Scientist: The target is a WYL domain-containing protein from Pseudomonas: MELIADVHPQIATLLRETPLSHQQDLSDLPSEDWKRLHAKVPLDRETLWWIFGLNDNIRVHAPQVWVDEIRQRLRSMQAFYLEACPA

The starting nanobody, numbered sequentially along its chain, is: QVQLVESGGGLVQPGGRLRLSCAASGFTFSLFILQWYRQSPGTERELVAAIAAFGGITDYGDSVKGRFTISRDNAKTTVYLEMNSLKPEDTATYYCSAFTPSGRYWGRGTQVTVSS

Structure prediction before any mutation:
């Protein structure tokens, strides 16, 4: 499975030392110091939990199934802090 | 050369406490999920606790929630398991594990025996 994401510069530094796979690529993004990550990774719960642990230091673009899972988790979290406006 | 070396196991009475340590070397520690697994003879290895890369987010097996605490010290490259209110069913070999999407490393294990 191809992971496509943008990662914080500190994460990118660590990934150069310990790649996620042999097919890892880190490239520059226009107008920011985050890096575009491409890597072939397993599609499993442990890999997704690893992504969750990076929290706001990663922006996932693909695979779509993980983007959808992240969105669902964010909706659940948002509900904790957004209350319906009382009349 | 990757190494994960567990310590702190032993014999303890029910209701007792133990602290396991796992000293790690040979890899970028902060990038890895650190985990404790356990296995009793004749059973499958089961996840006890996990702590996310860089720390902060933890997860626990249902049977140990509220009794066990995982933590990590990235400066010392060490992960810990604090075990309280130990029960005979916690008797097992406890294994340290380190995971990224690129692979997993295992320690050799440390024995924990809870017996009256």
């Amino acid at each position: 499975m191809e992971l496509i994401a943008d990662v914080h510069p500190q994460i990118a530094t660590l990934l150069r030392e310990t790649p996620l796979s042999h097919q890892q690529d880190l490239s520059d993004l226009p107008s920011e110091d985050w890096k575009r990550l491409h890597a072939k990774v397993p599609l499993d719960r442990e890999t997704l939990w690893w992504i969750f642990g990076l929290n706001d230091n990663i922006r996932v673009h693909a695979p779509q199934v993980w983007v959808d899972e992240i969105r669902q988790r964010l909706r659940s979290m948002q509900a904790f802090y957004l209350e319906a406006c009382p009349a | 050369q990757v190494q994960l070396v567990e310590s702190g196991g032993g014999l303890v009475q029910p209701g007792g406490r133990l602290r396991l340590s796992c000293a790690a070397s040979g890899f970028t520690f902060s990038l890895f999920i650190l985990q404790w697994y356990r296995q009793s003879p004749g059973t499958e290895r089961e996840l006890v606790a996990a702590i996310a890369a860089f720390g902060g987010i933890t997860d626990y097996g249902d049977s140990v929630k509220g009794r066990f605490t995982i933590s990590r010290d990235n400066a010392k490259t060490t992960v810990y398991l604090e075990m309280n209110s130990l029960k005979p069913e916690d008797t097992a070999t406890y294994y340290c594990s380190a995971f990224t999407p690129s692979g997993r490393y295992w320690g050799r294990g440390t024995q924990v025996t809870v017996s009256s």

All structures and changes in binding here are predicted, not measured.

Scientist: Does the T58N mutant show enhanced predicted affinity over the starting design?

Colleague: No, comparable. T58, in CDR2, only grazes the target's W49, and asparagine makes no steady contact, so there seems to be little to lose. The starting design remains the baseline.

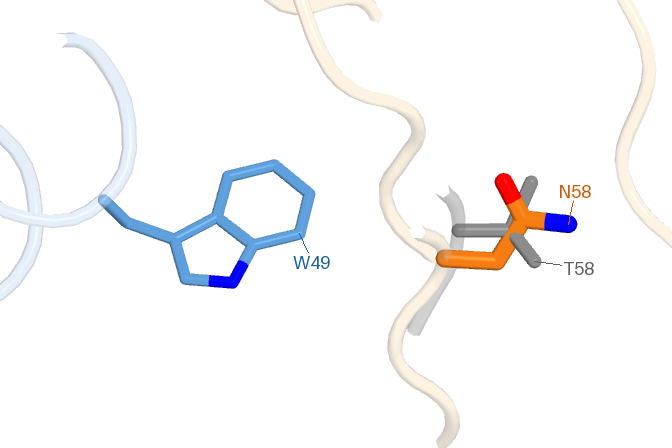
T58N near target W49, with the old side chain gray, the new one orange and target residues blue. These views use one predicted model apiece and draw its polar contacts as dashes; the discussion ignores those that don't recur across predictions.

Scientist: Could F99D weaken the interaction?

Colleague: Yes, it is predicted to weaken it greatly. F99, in CDR3, rests against the target's helical residues E46 and T47, and the mutant has no reliable pose. Aspartate removes the ring and would put a negative charge beside that glutamate, and either could hurt.

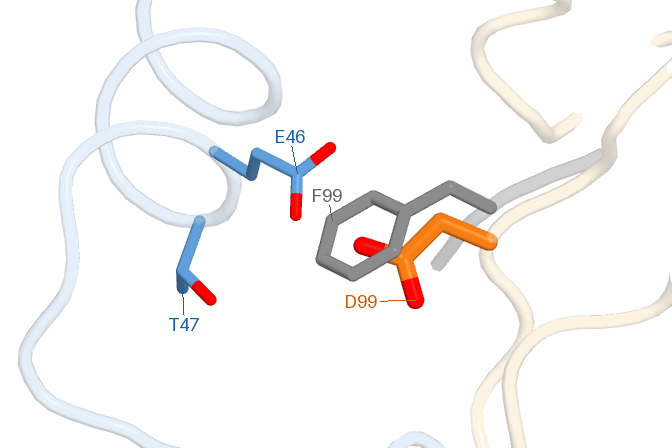
F99D laid onto the earlier design's pose, with target E46 and T47.

Scientist: Does I57M cost us anything?

Colleague: No, it gains predicted binding and becomes the baseline. This CDR2 isoleucine only brushes the target's W49, F52 and G53, whereas methionine packs against W49 and F52. Its longer, flexible chain probably reaches the two rings more easily.

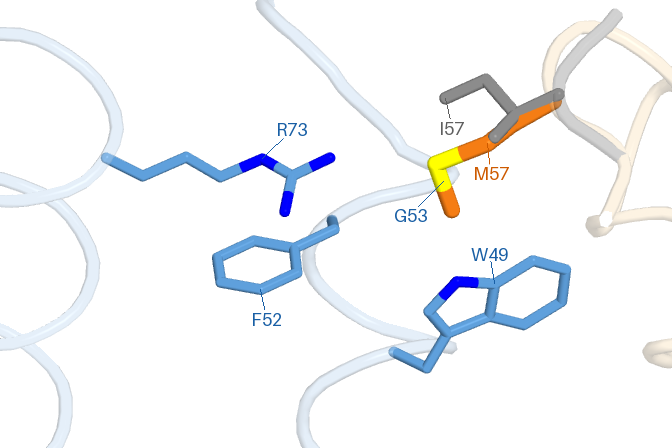
I57M with target W49, F52, G53 and R73.

Scientist: Can the I33T mutant out-bind the baseline?

Colleague: Yes, the predictions say it can, so we carry it forward. In CDR1, I33 lies against the target's W49 and W50. Threonine keeps only W49, but the binder's A52 now meets target G53. A smaller side chain may let the neighboring loop settle closer to the helix.

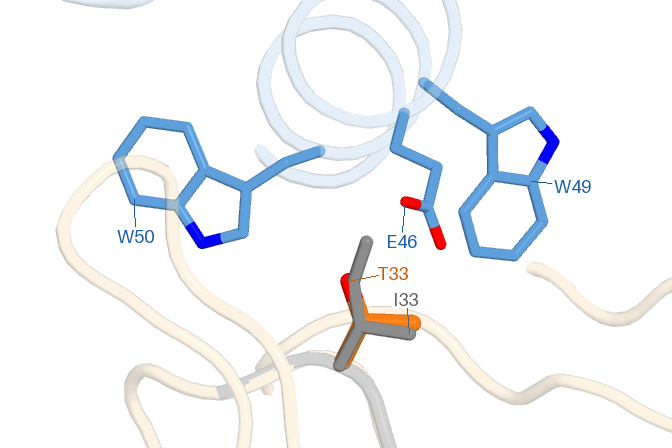
I33T with target E46, W49 and W50.

Scientist: Is it correct to say that A50L outperforms the baseline?

Colleague: No, it is predicted to underperform, so alanine stays. Both residues at this CDR2 position contact the target's W49, and the contacts alone don't explain the loss. Leucine may crowd a spot where a methyl group already fits.

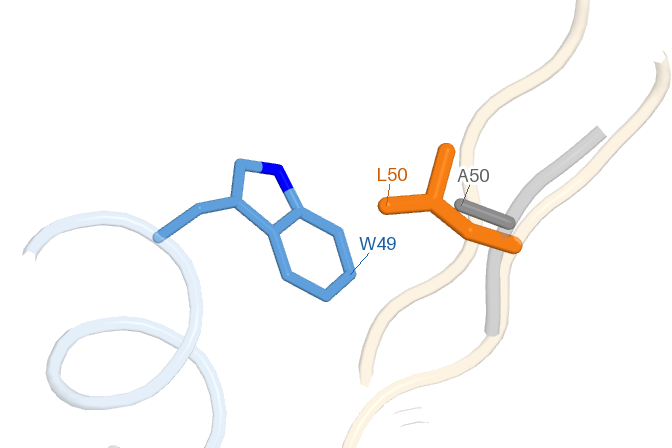
A50L beside target W49.

Scientist: Could you check whether M57F gives the target a stronger partner?

Colleague: A weaker one, as modelled, so we keep methionine. Phenylalanine retains the target's W49 and F52 and adds G53, but the binder's A52 loses its own contact with G53. The rigid ring may fit less comfortably than a chain that can bend.

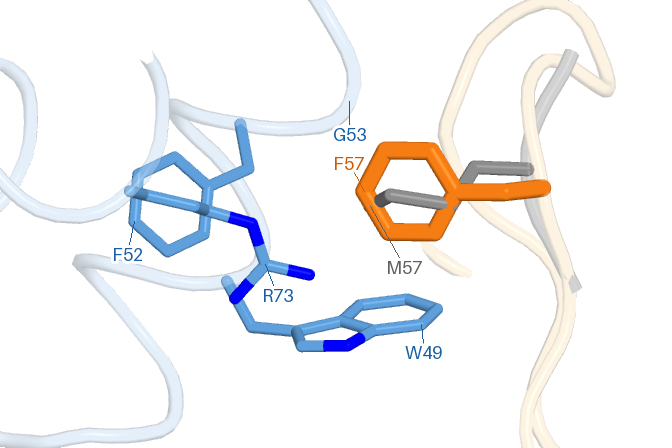
M57F with target W49, F52, G53 and R73.

Scientist: Does T28L enhance affinity over the baseline?

Colleague: No, predicted affinity is sharply diminished. T28, in CDR1, touches the target's L14 and hydrogen-bonds to its T18. With leucine, no dependable pose emerges. It is bulkier and lacks a hydroxyl, which suggests this spot needs a small polar residue.

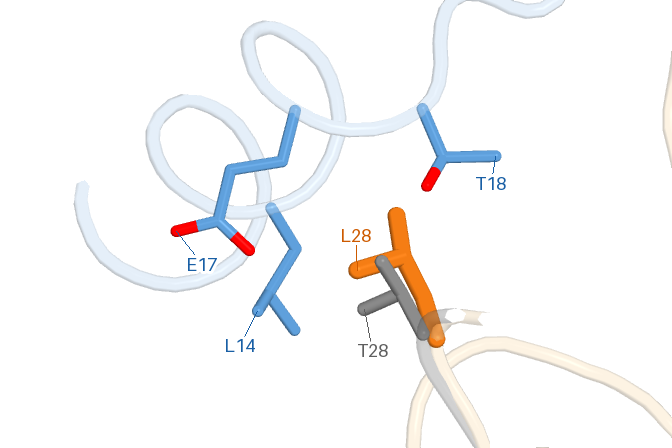
T28L laid onto the earlier design's pose, with target L14, E17 and T18.

Scientist: Could F99N weaken the interaction?

Colleague: Yes, a large loss is expected. The ring that lies on the target's E46 and T47 is gone, and again the pose is uncertain. Asparagine is neutral, so charge repulsion is unlikely to be the whole explanation for aspartate. The missing ring is the common factor.

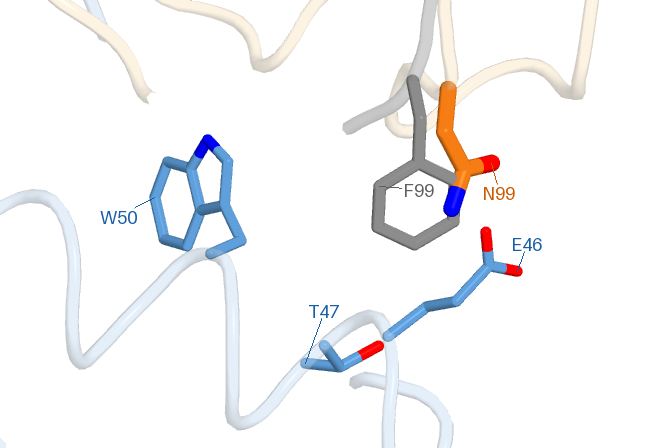
F99N laid onto the earlier design's pose, with target E46, T47 and W50.

Scientist: Does A53Q cost us any binding?

Colleague: No, the model shows a gain, and this is our new baseline. The CDR2 alanine hardly reaches the target's W50, G53 and L54. Glutamine hydrogen-bonds to the W50 backbone and packs against the other two, plausibly because it combines length with a polar tip.

Other contacts shift too. The binder's T28 gains a hydrogen bond to target E17, and its T33 and F99 now touch target W50. Meanwhile, the binder's Q35 loses its hydrogen bond to target E46, its A52 leaves target G53, and its F54 leaves target L14. The gain may reflect this whole adjustment.

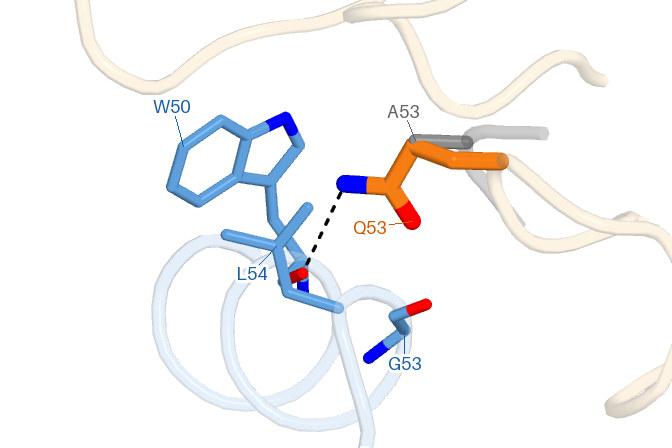
A53Q with target W50, G53 and L54.

Scientist: Can the R104W mutant out-bind the baseline?

Colleague: No, it falls far short in the predictions. R104, in CDR3, forms a salt bridge with the target's E46. Tryptophan cannot supply the positive charge and finds no lasting contact, so that pairing looks like an important anchor.

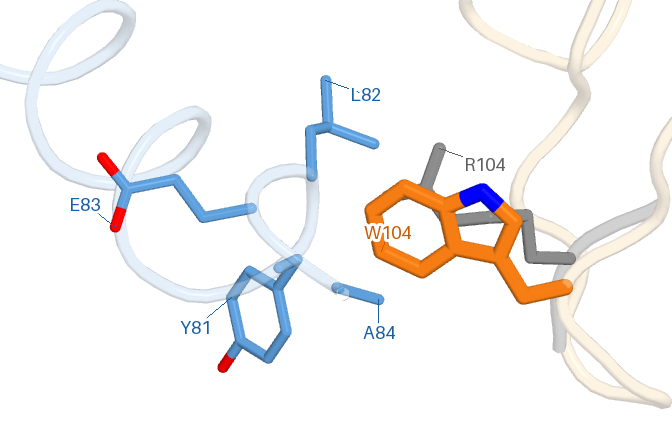
R104W with the old binder laid onto the new pose, showing target Y81, L82, E83 and A84.

Scientist: Would it be fair to say that S102W outperforms the baseline?

Colleague: No, it is expected to underperform. This CDR3 serine touches only the target's L20. Tryptophan adds L15, A39, V41 and W50, plus a hydrogen bond to the K40 backbone. However, the binder's P101 loses target L20, and its T28 loses the bond to target E17. The large ring may win its contacts at the expense of the existing fit, and serine stays.

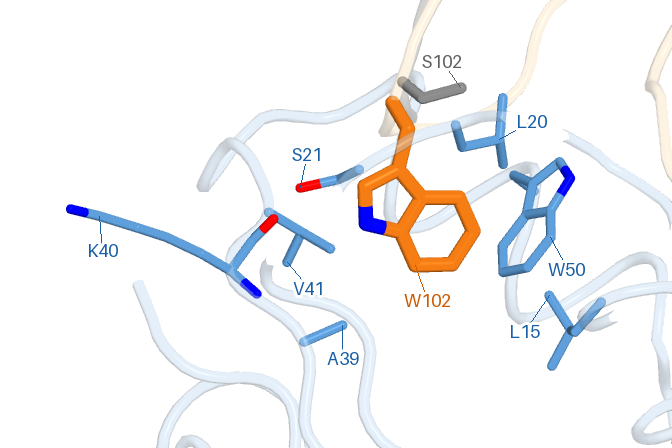
S102W with target L15, L20, S21, A39, K40, V41 and W50.

Scientist: Does T33F give the target a stronger partner?

Colleague: A much weaker one, by prediction. Phenylalanine contacts the target's W49 and W50 just as threonine does, but the binder's A50 and A52 both lose W49. The ring probably acts as a wedge, which fits the earlier benefit from shrinking isoleucine.

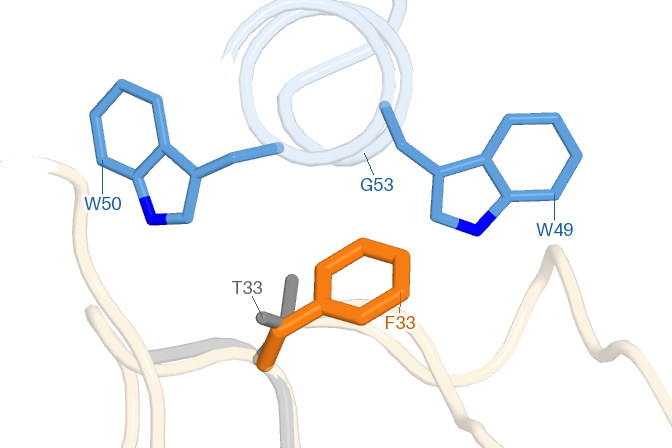
T33F with target W49, W50 and G53.

Scientist: Does the F54A mutant show enhanced affinity?

Colleague: No, computed affinity is comparable, and the baseline stands. F54, in CDR2, lies on the target's I11 and L54, while alanine holds no consistent contact. That hydrophobic packing apparently contributes little overall.

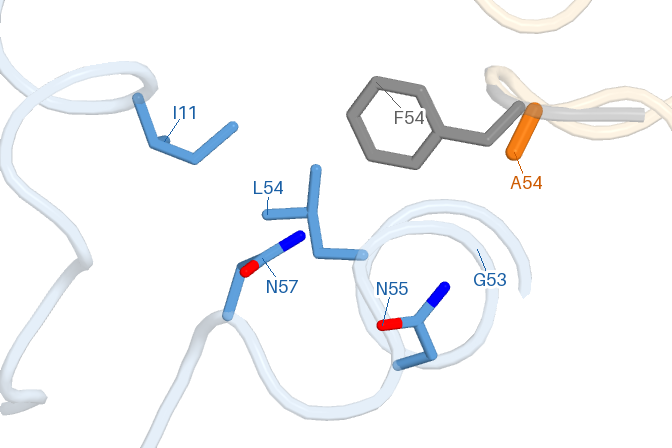
F54A with target I11, G53, L54, N55 and N57.

Scientist: Could F99V weaken the interaction?

Colleague: Yes, it likely weakens it severely. In this baseline, F99 covers the target's E46, T47 and W50, and the valine mutant cannot be placed with confidence. Being hydrophobic seems insufficient here, as a short, branched side chain lacks the ring's reach and flat face.

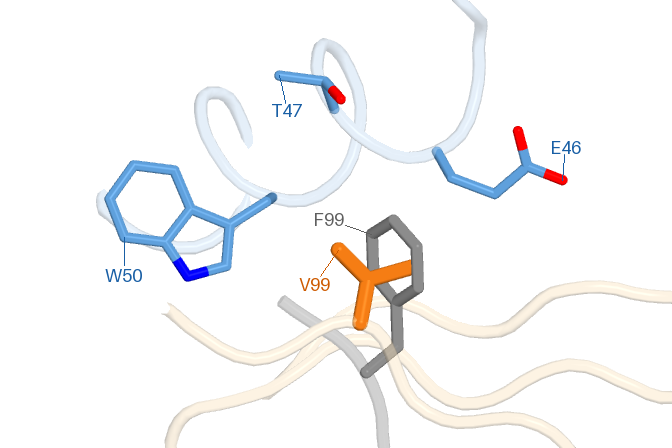
F99V with target E46, T47 and W50.

Scientist: Does F99K cost us anything?

Colleague: Yes, a great deal of predicted binding. Lysine still touches the target's E46 but gives up T47 and W50. Farther off, the binder's T28 loses its bond to target E17, and its L31 loses target L14. Even a charge that complements the glutamate seems unable to replace the ring's packing.

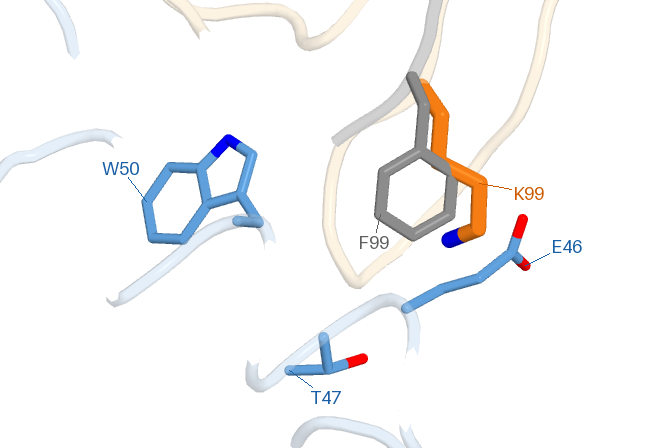
F99K with target E46, T47 and W50.

Scientist: Can T33E out-bind the baseline?

Colleague: No, it is modelled to fall well behind, with no trustworthy pose. Threonine sits against the target's W49 and W50. Glutamate is longer and would probably bury a charge against those rings, near the target's own negative E46.

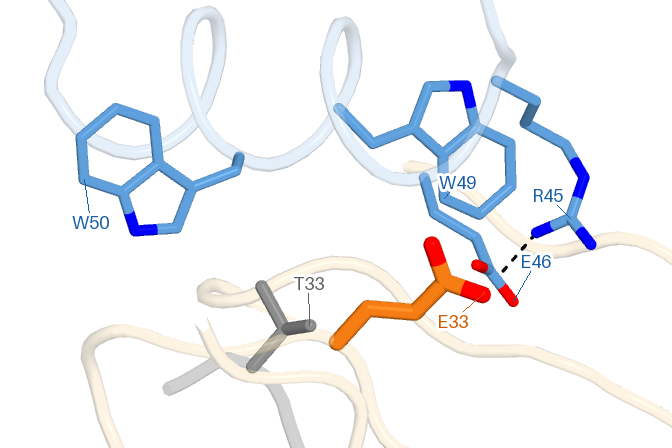
T33E with target R45, E46, W49 and W50.

Scientist: Is it correct that P101I outperforms the baseline?

Colleague: No, its predicted binding is far poorer. Isoleucine touches the same target residues as this CDR3 proline: L20, V41, T47 and W50. The binder's Q53 gains packing with target W50 and its T100 a hydrogen bond to it, while its F99 loses target T47. These changes don't readily explain so large a drop. Proline's rigidity may hold the loop in shape.

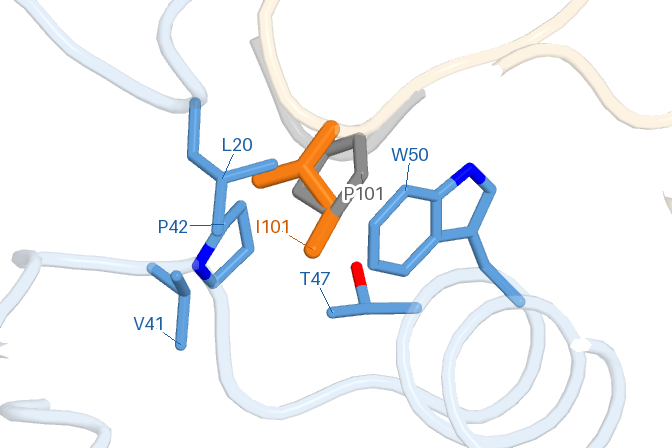
P101I with target L20, V41, P42, T47 and W50.

Scientist: Could you check whether S30G makes a stronger partner?

Colleague: An equivalent one, in the model. Serine and glycine at this CDR1 position both just skim the target's L14. The binder's F54 picks up target N55 without evident benefit, so the baseline is unchanged.

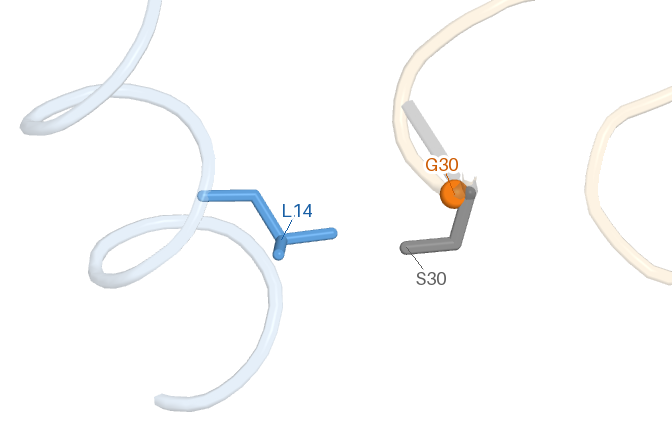
S30G near target L14.

Scientist: Which design comes out best overall?

Colleague: The one carrying I57M, I33T and A53Q. It has a confidently modelled interface and is predicted to bind far better than the start. Its sequence is: QVQLVESGGGLVQPGGRLRLSCAASGFTFSLFTLQWYRQSPGTERELVAAIAQFGGMTDYGDSVKGRFTISRDNAKTTVYLEMNSLKPEDTATYYCSAFTPSGRYWGRGTQVTVSS

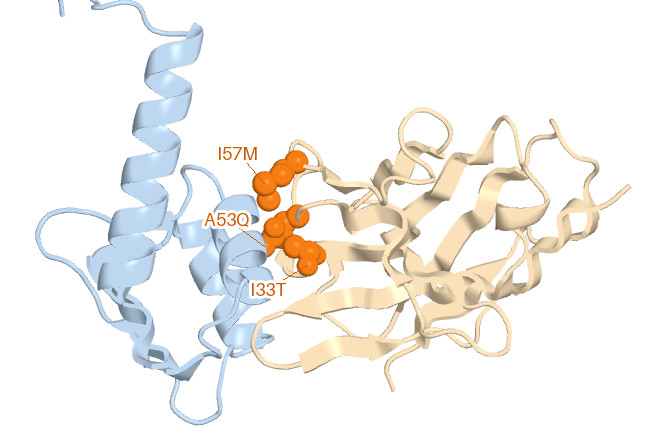
The final complex, with the target pale blue, the binder pale orange and side chains that differ from the start as orange spheres.

Scientist: So what does this target want from a binder?

Colleague: The predictions favor a close fit around its helical stretch from E46 to L54, especially W49 and W50. In the binder's CDR3, they favor aromatic F99, rigid P101 and positively charged R104 opposite target E46. In CDR1, they favor the hydroxyl of T28 near target E17 and T18, and a small, uncharged T33 against the tryptophans. The binder's L31 also contacts target L14, L15, T18 and W50, though no mutant tests it.

In CDR2, they favor a small A50, a Q53 that reaches the target's backbone, and a flexible M57 against target W49 and F52. Binder positions 30, 54 and 58 tolerate the mutations tried.

They argue against extra bulk at binder positions 28, 33, 50 and 102, a ring at 57, a negative charge at 33, and replacing F99, P101 or R104. Extra contacts appear to help only when they preserve the overall fit.